# Side-chain swaps in a minibinder for an Algoriphagus lipocalin-like protein

The target was a lipocalin-like protein from Algoriphagus, possibly a single domain of it. Its site combined a stretch of strands and loops with a helical region near the C-terminus. Every structure and binding outcome here was computed, and none was measured.

Target sequence: MIKRLCFALCVLILLGCSKKLSSNQVIGNWWSIEVDSTYSELYVNEHEWVVNHESYGPIKYEYILTNDSLFISDSRKGRMRNWEVVHNSKSTLVIRSNKEERKLYRLRLSPTYFEVIDDSLAFENFEEEFIRRYLDKSKKIEKCF

Starting minibinder, 75 residues: MIKYYIVKYKYFKFLKKYGITEEEYREYLRLNPLSEENKGIVKTKNGLVILGEDDIELYHLHREYLKYKYLFKQQ

Predicted complex (target, then binder):
């Protein structure tokens, strides 16, 4: 009896530790206003960092997160950008490099970029919804014209 | 809104110039995220189309078309 309870408790502890080790604070969907006042959305899963810019469209980067050190590789140019995660909450992610700091706001999407990429109609609808979100969040820029 | 029809005309005329359907262009944008290896190379039913410097302009027209299509639907 007692041995089985200890065994079950050990299994539960191991499962808890495994979940903690697999946690990744940058995973999710985010939006930001860039330094040049342009709108971007970021779609981050376990392996890919996708930046969907209002002018250039989605660009896929590779990334590694080790504790709070974030390494983003642009394989197109053979360059690696080093960032530090300096703040992470349910609504906000702040990353900093030597030259700049970027504040990212959590974005709730259904469906997500990764869910629509395999379906032409779903991707078309996603692009149209991107335009809606872009216009809603960038209205300060458009009102200035 | 006259701007919507102007942008729509320019966008579809540009696609026709290259023999690319909008479906083929959206498929290009979906399957081949902008990367240096596949940038400006669109697969069509008639073969590969090389956009060169027009890749950026066509993308700009695509985004403008989507923007004014959305604004037009708000009427």
């Amino acid at each position: 009896m007692i041995k089985r309870l200890c065994f079950a408790l050990c299994v539960l502890i191991l499962l808890g530790c495994s979940k903690k080790l697999s946690s990744n604070q940058v995973i999710g969907n985010w939006w930001s206003i860039e330094v040049d006042s342009t709108y971007s959305e970021l779609y981050v899963n376990e392996h890919e960092w996708v930046v969907n810019h209002e002018s250039y469209g989605p660009i896929k980067y590779e990334y590694i997160l080790t504790n709070d050190s974030l390494f983003i590789s642009d394989s197109r140019k053979g360059r690696m950008r080093n960032w530090e995660v300096v703040h992470n909450s349910k609504s906000t992610l702040v990353i900093r490099s030597n030259k700049e700091e970027r504040k990212l706001y959590r974005l709730r999407l259904s469906p997500t970029y990764f869910e629509v990429i395999d379906d032409s109609l779903a991707f078309e609808n996603f692009e149209e919804e991107f335009i809606r979100r872009y216009l809603d969040k960038s209205k300060k820029i458009e009102k200035c014209f | 809104m006259i701007k919507y029809y102007i942008v729509k005309y320019k966008y579809f005329k540009f696609l026709k110039k290259y023999g690319i359907t909008e479906e083929e262009y959206r498929e290009y944008l979906r399957l081949n995220p902008l990367s240096e290896e596949n940038k400006g190379i669109v697969k069509t039913k008639n073969g590969l189309v090389i956009l060169g410097e027009d890749d950026i302009e066509l993308y700009h027209l695509h985004r403008e078309y989507l923007k004014y299509k959305y604004l037009f639907k708000q009427q």

Each mutant was compared with the template, the best design up to that point, which was initially the starting minibinder.

## 1. Arg30 to Lys, His62 to Met

The modeled complex suggested that Arg30 to Lys with His62 to Met greatly loosened binding. In the template, Arg30 on binder helix 2 hydrogen-bonded to the backbone of target Ile117 and lay against Ile117 and Phe123. His62, on helix 3, hydrogen-bonded to target Glu127. Lysine lacks arginine's flat guanidinium group, and methionine is a poor hydrogen-bond partner, so either swap could have mattered. The mutant could not be placed reliably on the target, leaving its contacts unknown.

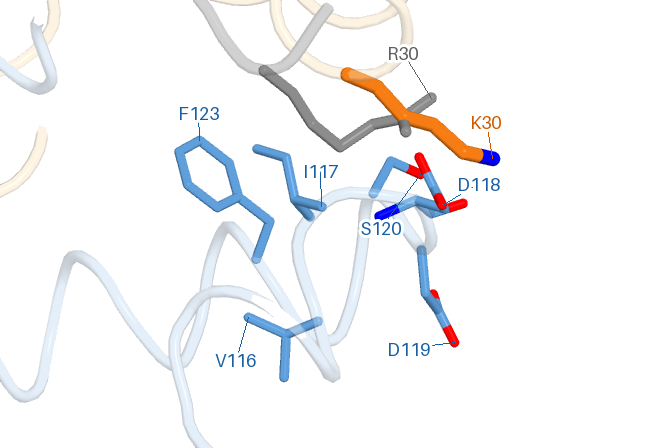
Arg30 to Lys near target Ile117 and Phe123, with the old side chain gray, the new one orange and target residues blue. Dashes in these pictures mark polar contacts in a single prediction; the text counts only contacts that most of the models share.

## 2. Arg30 to His, Arg63 to Glu

With Arg30 to His and Arg63 to Glu in place, the binder was predicted to fall far below the template. Arg63, on helix 3, had hydrogen-bonded to target Asn52 and rested on Phe130. Glutamate reversed its charge beside an acidic surface, while histidine shortened the reach toward target Ile117. No dependable complex emerged, and the two effects could not be separated.

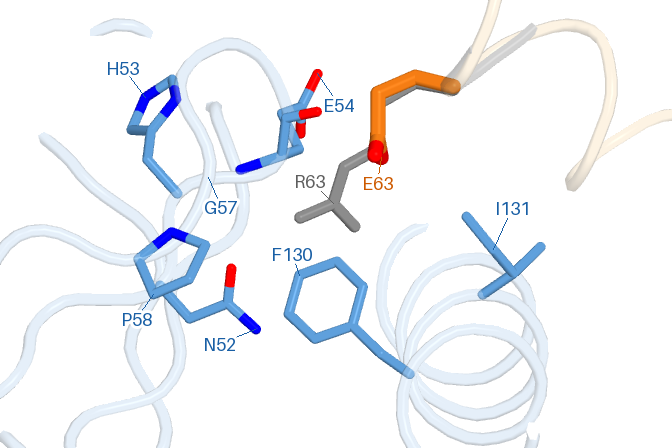
Arg63 to Glu, laid onto the template's pose, near target Asn52, Glu54 and Phe130.

## 3. Arg30 to Lys, Leu66 to Phe

Arg30 to Lys with Leu66 to Phe hurt predicted binding severely, and the binder's position became uncertain. Leu66, on helix 3, had made a hydrophobic contact with target Ile131. A rigid ring may have fitted poorly there, but the loss of binder Arg30 could also explain the result.

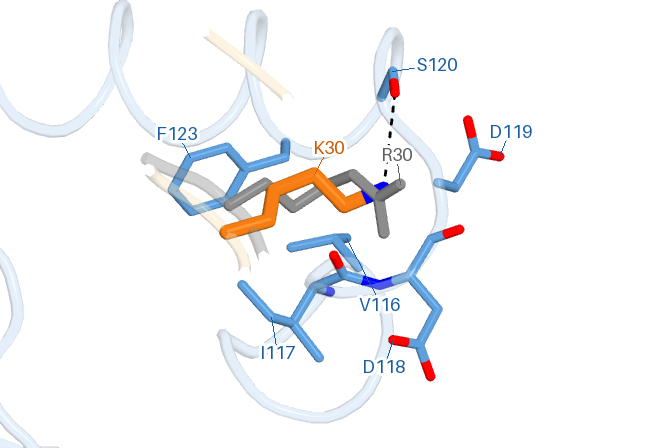
Arg30 to Lys beside target Ile117, Ser120 and Phe123.

## 4. Arg30 to Tyr, Leu66 to Ala

Modeling suggested that Arg30 to Tyr with Leu66 to Ala left binding much looser. Tyrosine offered a flat face, but no charge and a different hydrogen-bonding geometry. Alanine removed most of the side chain that had met target Ile131. Without a trustworthy model of the complex, neither swap could be singled out.

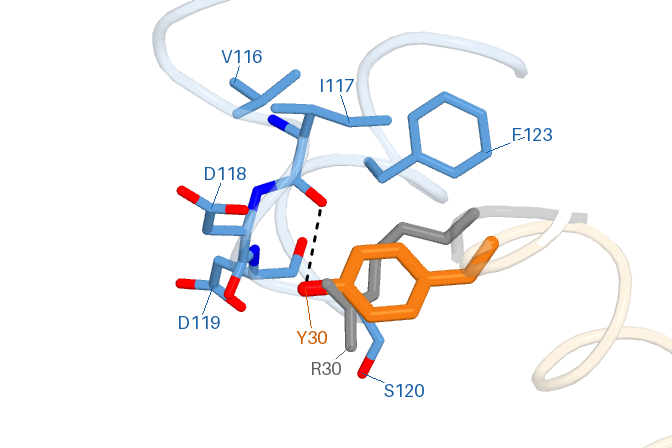
Arg30 to Tyr beside target Ile117 and Phe123.

## 5. Arg30 to His, Glu36 to Ile

Carrying Arg30 to His and Glu36 to Ile, the binder badly underperformed the template in the prediction. Glu36, in the loop after helix 2, had touched target Arg76, whose charge isoleucine could not complement. The mutant's placement was unreliable, as with every preceding mutant lacking binder Arg30.

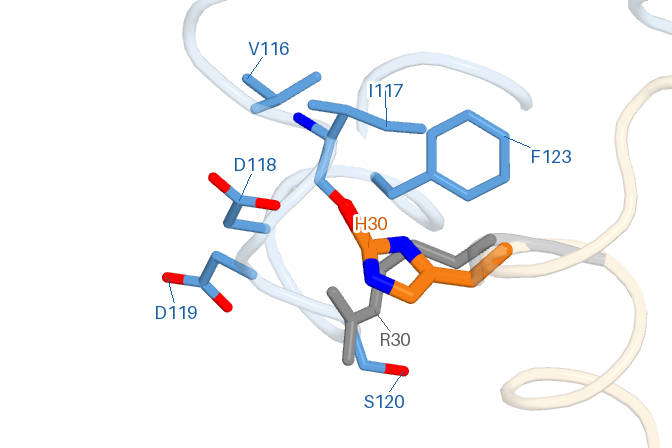
Arg30 to His near target Ile117, Asp118 and Phe123.

## 6. Leu34 to Gln, Glu36 to Gly

The loop swaps Leu34 to Gln and Glu36 to Gly were roughly neutral for predicted binding. Leu34 had lacked a consistent contact, whereas Gln34 formed a backbone-to-backbone hydrogen bond with target Pro58. Glycine gave up the contact with target Arg76. Meanwhile, binder Pro33 met target Lys60, and binder Ser35 hydrogen-bonded to that residue's backbone. The gains and the loss may have canceled, and the starting design remained the template.

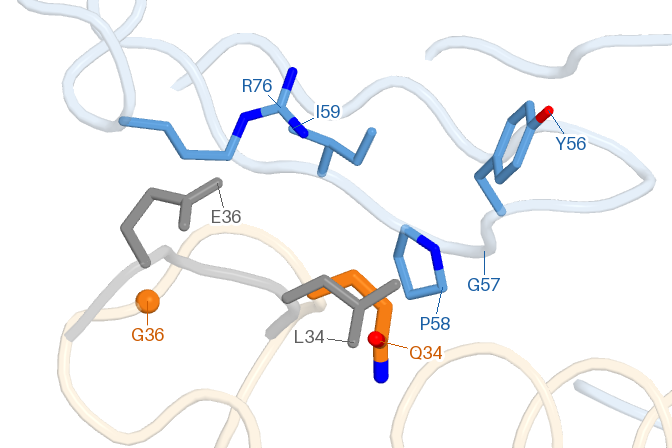
Leu34 to Gln and Glu36 to Gly near target Pro58, Ile59 and Arg76.

## 7. Glu27 to Lys, Ile50 to Asp

The modeled complex suggested that Glu27 to Lys with Ile50 to Asp tightened binding. Glu27, on helix 2, had hydrogen-bonded to target Ser120, while Lys27 found no lasting partner. Position 50, on binder strand 2, had none before or after.

The gains lay in the binder's loop: Pro33 met target Lys60, and Leu34 lay against target Ile59 and paired backbones with Lys60. Binder Arg26 lost its packing against target Glu124, binder Lys67 left target Leu135, and binder Lys69 lost its salt bridge to target Glu128. Lys27 may have suited the acidic surroundings, but neither swap was tested alone. This mutant became the template.

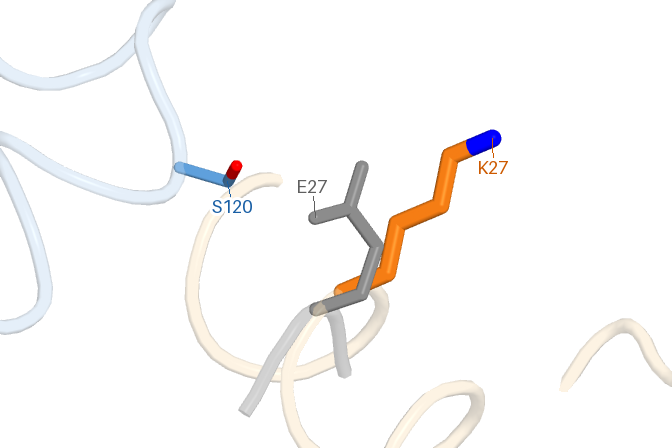
Glu27 to Lys near target Ser120.

## 8. Tyr70 to His, Lys73 to His

With Tyr70 to His and Lys73 to His in place, the binder was predicted to trail the template by a wide margin. Both sat late in helix 3, where Tyr70 had covered target Glu128, Ile131, Arg132 and Leu135, and Lys73 had formed a salt bridge with Glu128. Smaller, mostly uncharged histidines probably replaced neither role, though the complex was too uncertain to show this.

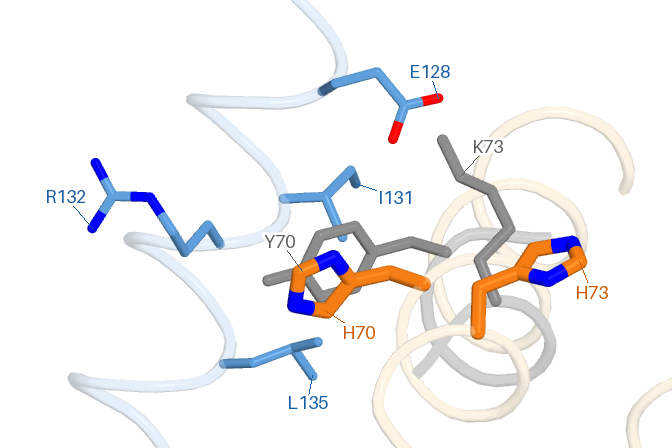
Tyr70 to His and Lys73 to His facing target Glu128, Ile131, Arg132 and Leu135.

## 9. Arg63 to Asp

Arg63 to Asp alone hurt predicted binding severely and left no credible bound arrangement. The arginine had hydrogen-bonded to target Asn52 and lain along Glu54, Ser55 and Phe130. Aspartate probably could not span that distance and brought negative charge near target Glu54 and Glu127, a reading consistent with the earlier glutamate mutant.

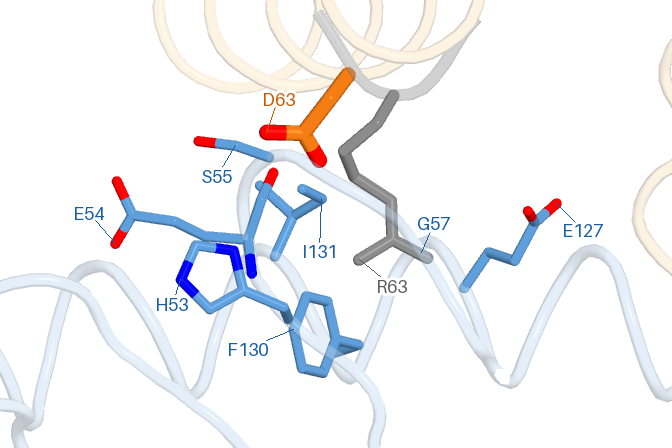
Arg63 to Asp among target Glu54, Ser55, Glu127 and Phe130.

## 10. Arg30 to His

Modeling suggested that Arg30 to His, by itself, loosened binding greatly, and the binder could not be positioned with confidence. Arg30 had hydrogen-bonded to the backbone of target Ile117 while lying against Ile117, Ser120 and Phe123. Since the lysine and tyrosine mutants had also fared poorly, albeit alongside other swaps, the position seemed to need arginine's combination of reach, charge and hydrogen-bond donors.

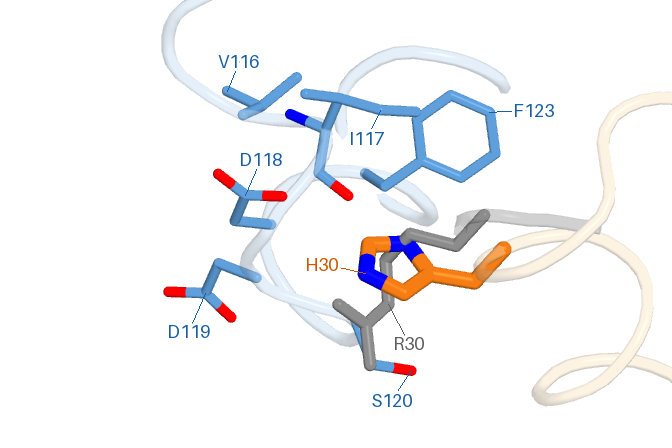
Arg30 to His beside target Ile117, Ser120 and Phe123.

## 11. Tyr70 to Glu, Lys73 to Asn

With Tyr70 to Glu and Lys73 to Asn, the binder was predicted to underperform the template. Glu70 still touched target Ile131, Arg132 and Leu135 and added a salt bridge to Arg132, but no longer met Glu128. Asn73 lost the salt bridge to that same glutamate. Elsewhere, binder Tyr59 left target Tyr56, and binder Glu37 no longer sat near the like-charged target Glu62. The new charge pair may have made this setback milder than that of the double histidine mutant.

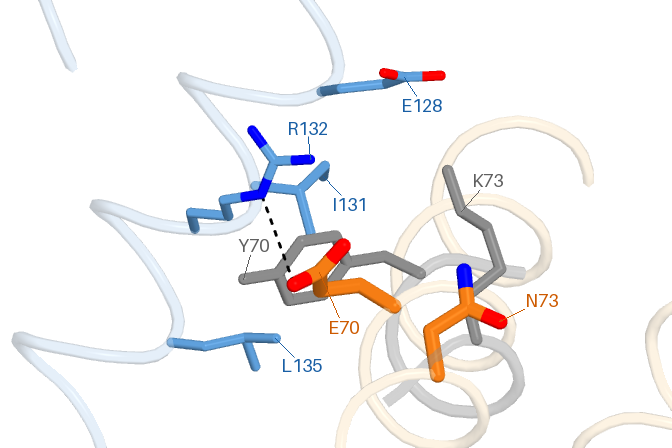
Tyr70 to Glu and Lys73 to Asn facing target Glu128, Ile131, Arg132 and Leu135.

## 12. Leu31 to Trp, Tyr59 to Trp

Leu31 to Trp with Tyr59 to Trp hurt predicted binding badly. On helix 2, Leu31 had only grazed target Ile117, whereas Trp31 pressed against Ile117 and Asp118. On helix 3, Tyr59 had lain over target Tyr56, Gly57 and Pro58, hydrogen-bonding to the Pro58 backbone. Trp59 lost Pro58 and reached target Ile59 instead.

Binder Leu34 and Lys67 gained contacts with target Lys60 and Leu135, respectively. However, binder Pro33 left target Pro58 and Lys60, and Leu34 lost its backbone bond to Pro58. The added bulk may have pried the loop from its seat.

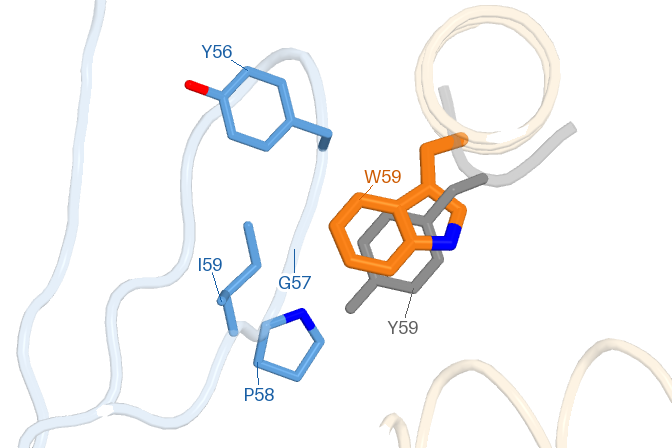
Tyr59 to Trp near target Tyr56, Gly57, Pro58 and Ile59.

## 13. Pro33 to Glu

The prediction suggested that Pro33 to Glu made binding much looser, with no well-defined complex. The loop proline had nestled against target Pro58 and Lys60. Glutamate might have paired with that lysine, but losing the ring probably cost both a compact contact and the rigidity that aligned the loop.

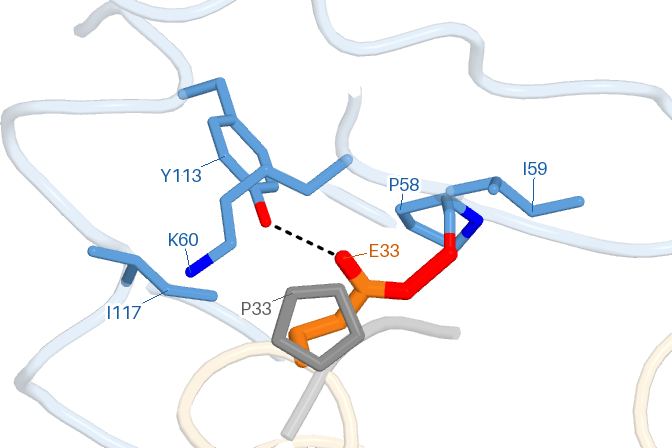
Pro33 to Glu near target Pro58, Ile59 and Lys60.

## 14. Leu34 to Ile, Lys67 to Gln

With Leu34 to Ile and Lys67 to Gln in place, the binder fell well short of the template in the prediction. Ile34 kept the backbone bond to target Pro58 but lost the one to Lys60 and the contact with Ile59, perhaps because branching near the backbone distorted the pairing. On helix 3, Gln67 retained lysine's contact with target Tyr134 and added Ile131. Binder Tyr70 left target Glu128, and binder Glu37 was no longer close to target Glu62. Neither swap was isolated.

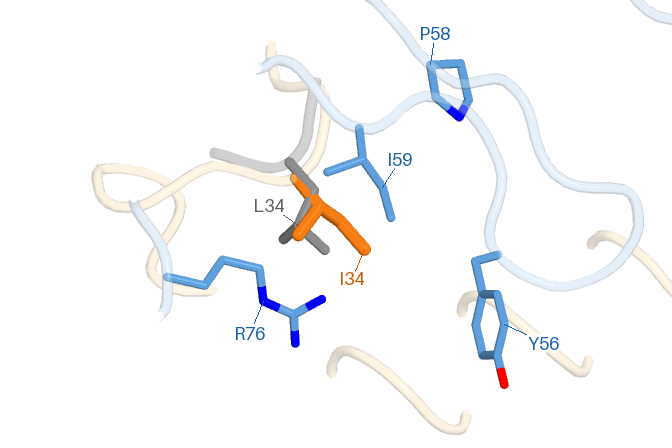
Leu34 to Ile near target Pro58 and Ile59.

## 15. Leu29 to Val

Leu29 to Val helped predicted binding, although neither side chain at this helix 2 position held a contact with the target. Binder Glu36 gained a contact with target Ser75, while binder Tyr59 lost its packing on target Tyr56 and Gly57 and its bond to the Pro58 backbone. These contacts did not explain the improvement, which may have arisen within the binder. The mutant became the template.

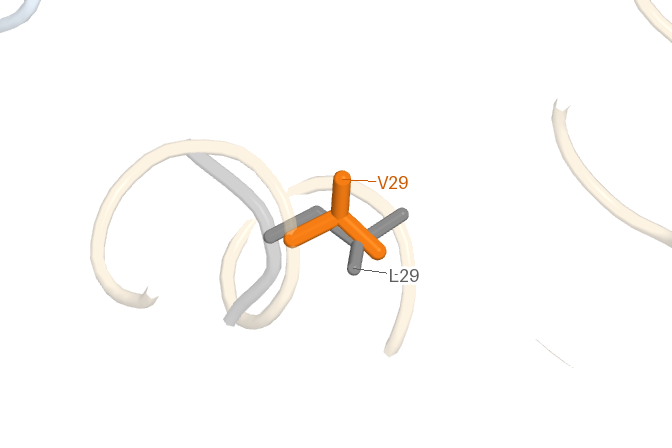
Leu29 to Val, with no target residue close enough to be drawn.

## 16. Tyr25 to Phe, Tyr59 to Arg

The modeled complex suggested that Tyr25 to Phe with Tyr59 to Arg tightened binding. Position 25, on helix 2, had no persistent target contact in either form, and Arg59, like the tyrosine, only brushed target Ser55 and Tyr56. Binder Glu36 gained a hydrogen bond to the backbone of target Gly78. Binder His60 traded a bond to the backbone of target Ser55 for packing against that residue. Added positive charge may have helped, but the contacts gave no clear cause. Both swaps were kept.

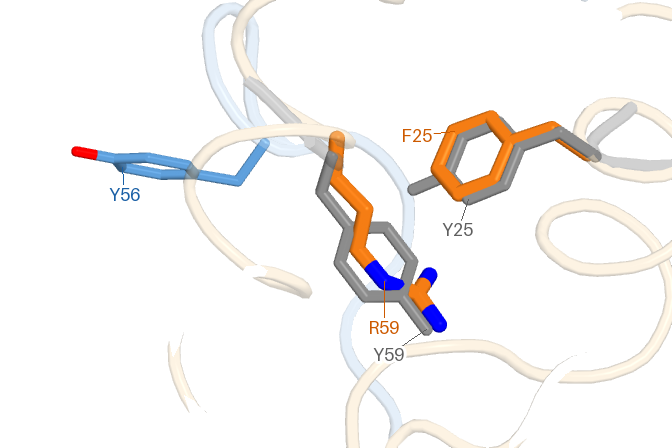
Tyr59 to Arg and Tyr25 to Phe, with target Tyr56.

## What the predictions favored

The best design carried Tyr25 to Phe, Glu27 to Lys, Leu29 to Val, Ile50 to Asp and Tyr59 to Arg. It was predicted to bind far better than the starting design, with a confidently modeled interface.

Final sequence: MIKYYIVKYKYFKFLKKYGITEEEFRKYVRLNPLSEENKGIVKTKNGLVDLGEDDIELRHLHREYLKYKYLFKQQ

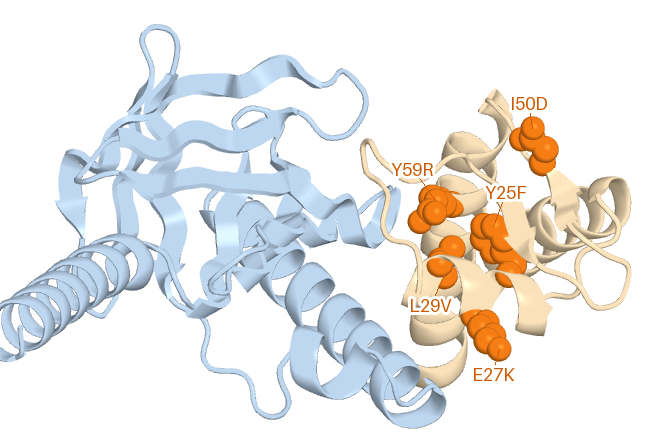
The whole final complex, with the target pale blue, the binder pale orange and side chains that differ from the start as orange spheres.

The predictions favored long, positive side chains at two binder positions. Arg30 bonded to the backbone of target Ile117 and lay against Phe123, while Arg63 reached target Asn52, Phe130 and Glu127. Binder Arg26 added a salt bridge to target Glu124. In the loop, the models favored rigid Pro33 followed by Leu34, which paired its backbone with target Pro58 and Lys60. On helix 3, they favored a broad aromatic ring at Tyr70 over target Ile131, Arg132 and Leu135, flanked by binder Lys67 and Leu71.

The clearest things to avoid were histidine at binder position 30, an acid at 63 and glutamate at 33. Paired swaps also argued against tryptophans at 31 and 59, isoleucine at 34 with glutamine at 67, and replacing Tyr70 and Lys73 together. The predicted gains came from leaving the anchoring residues intact and swapping side chains that ended up with little or no direct target contact.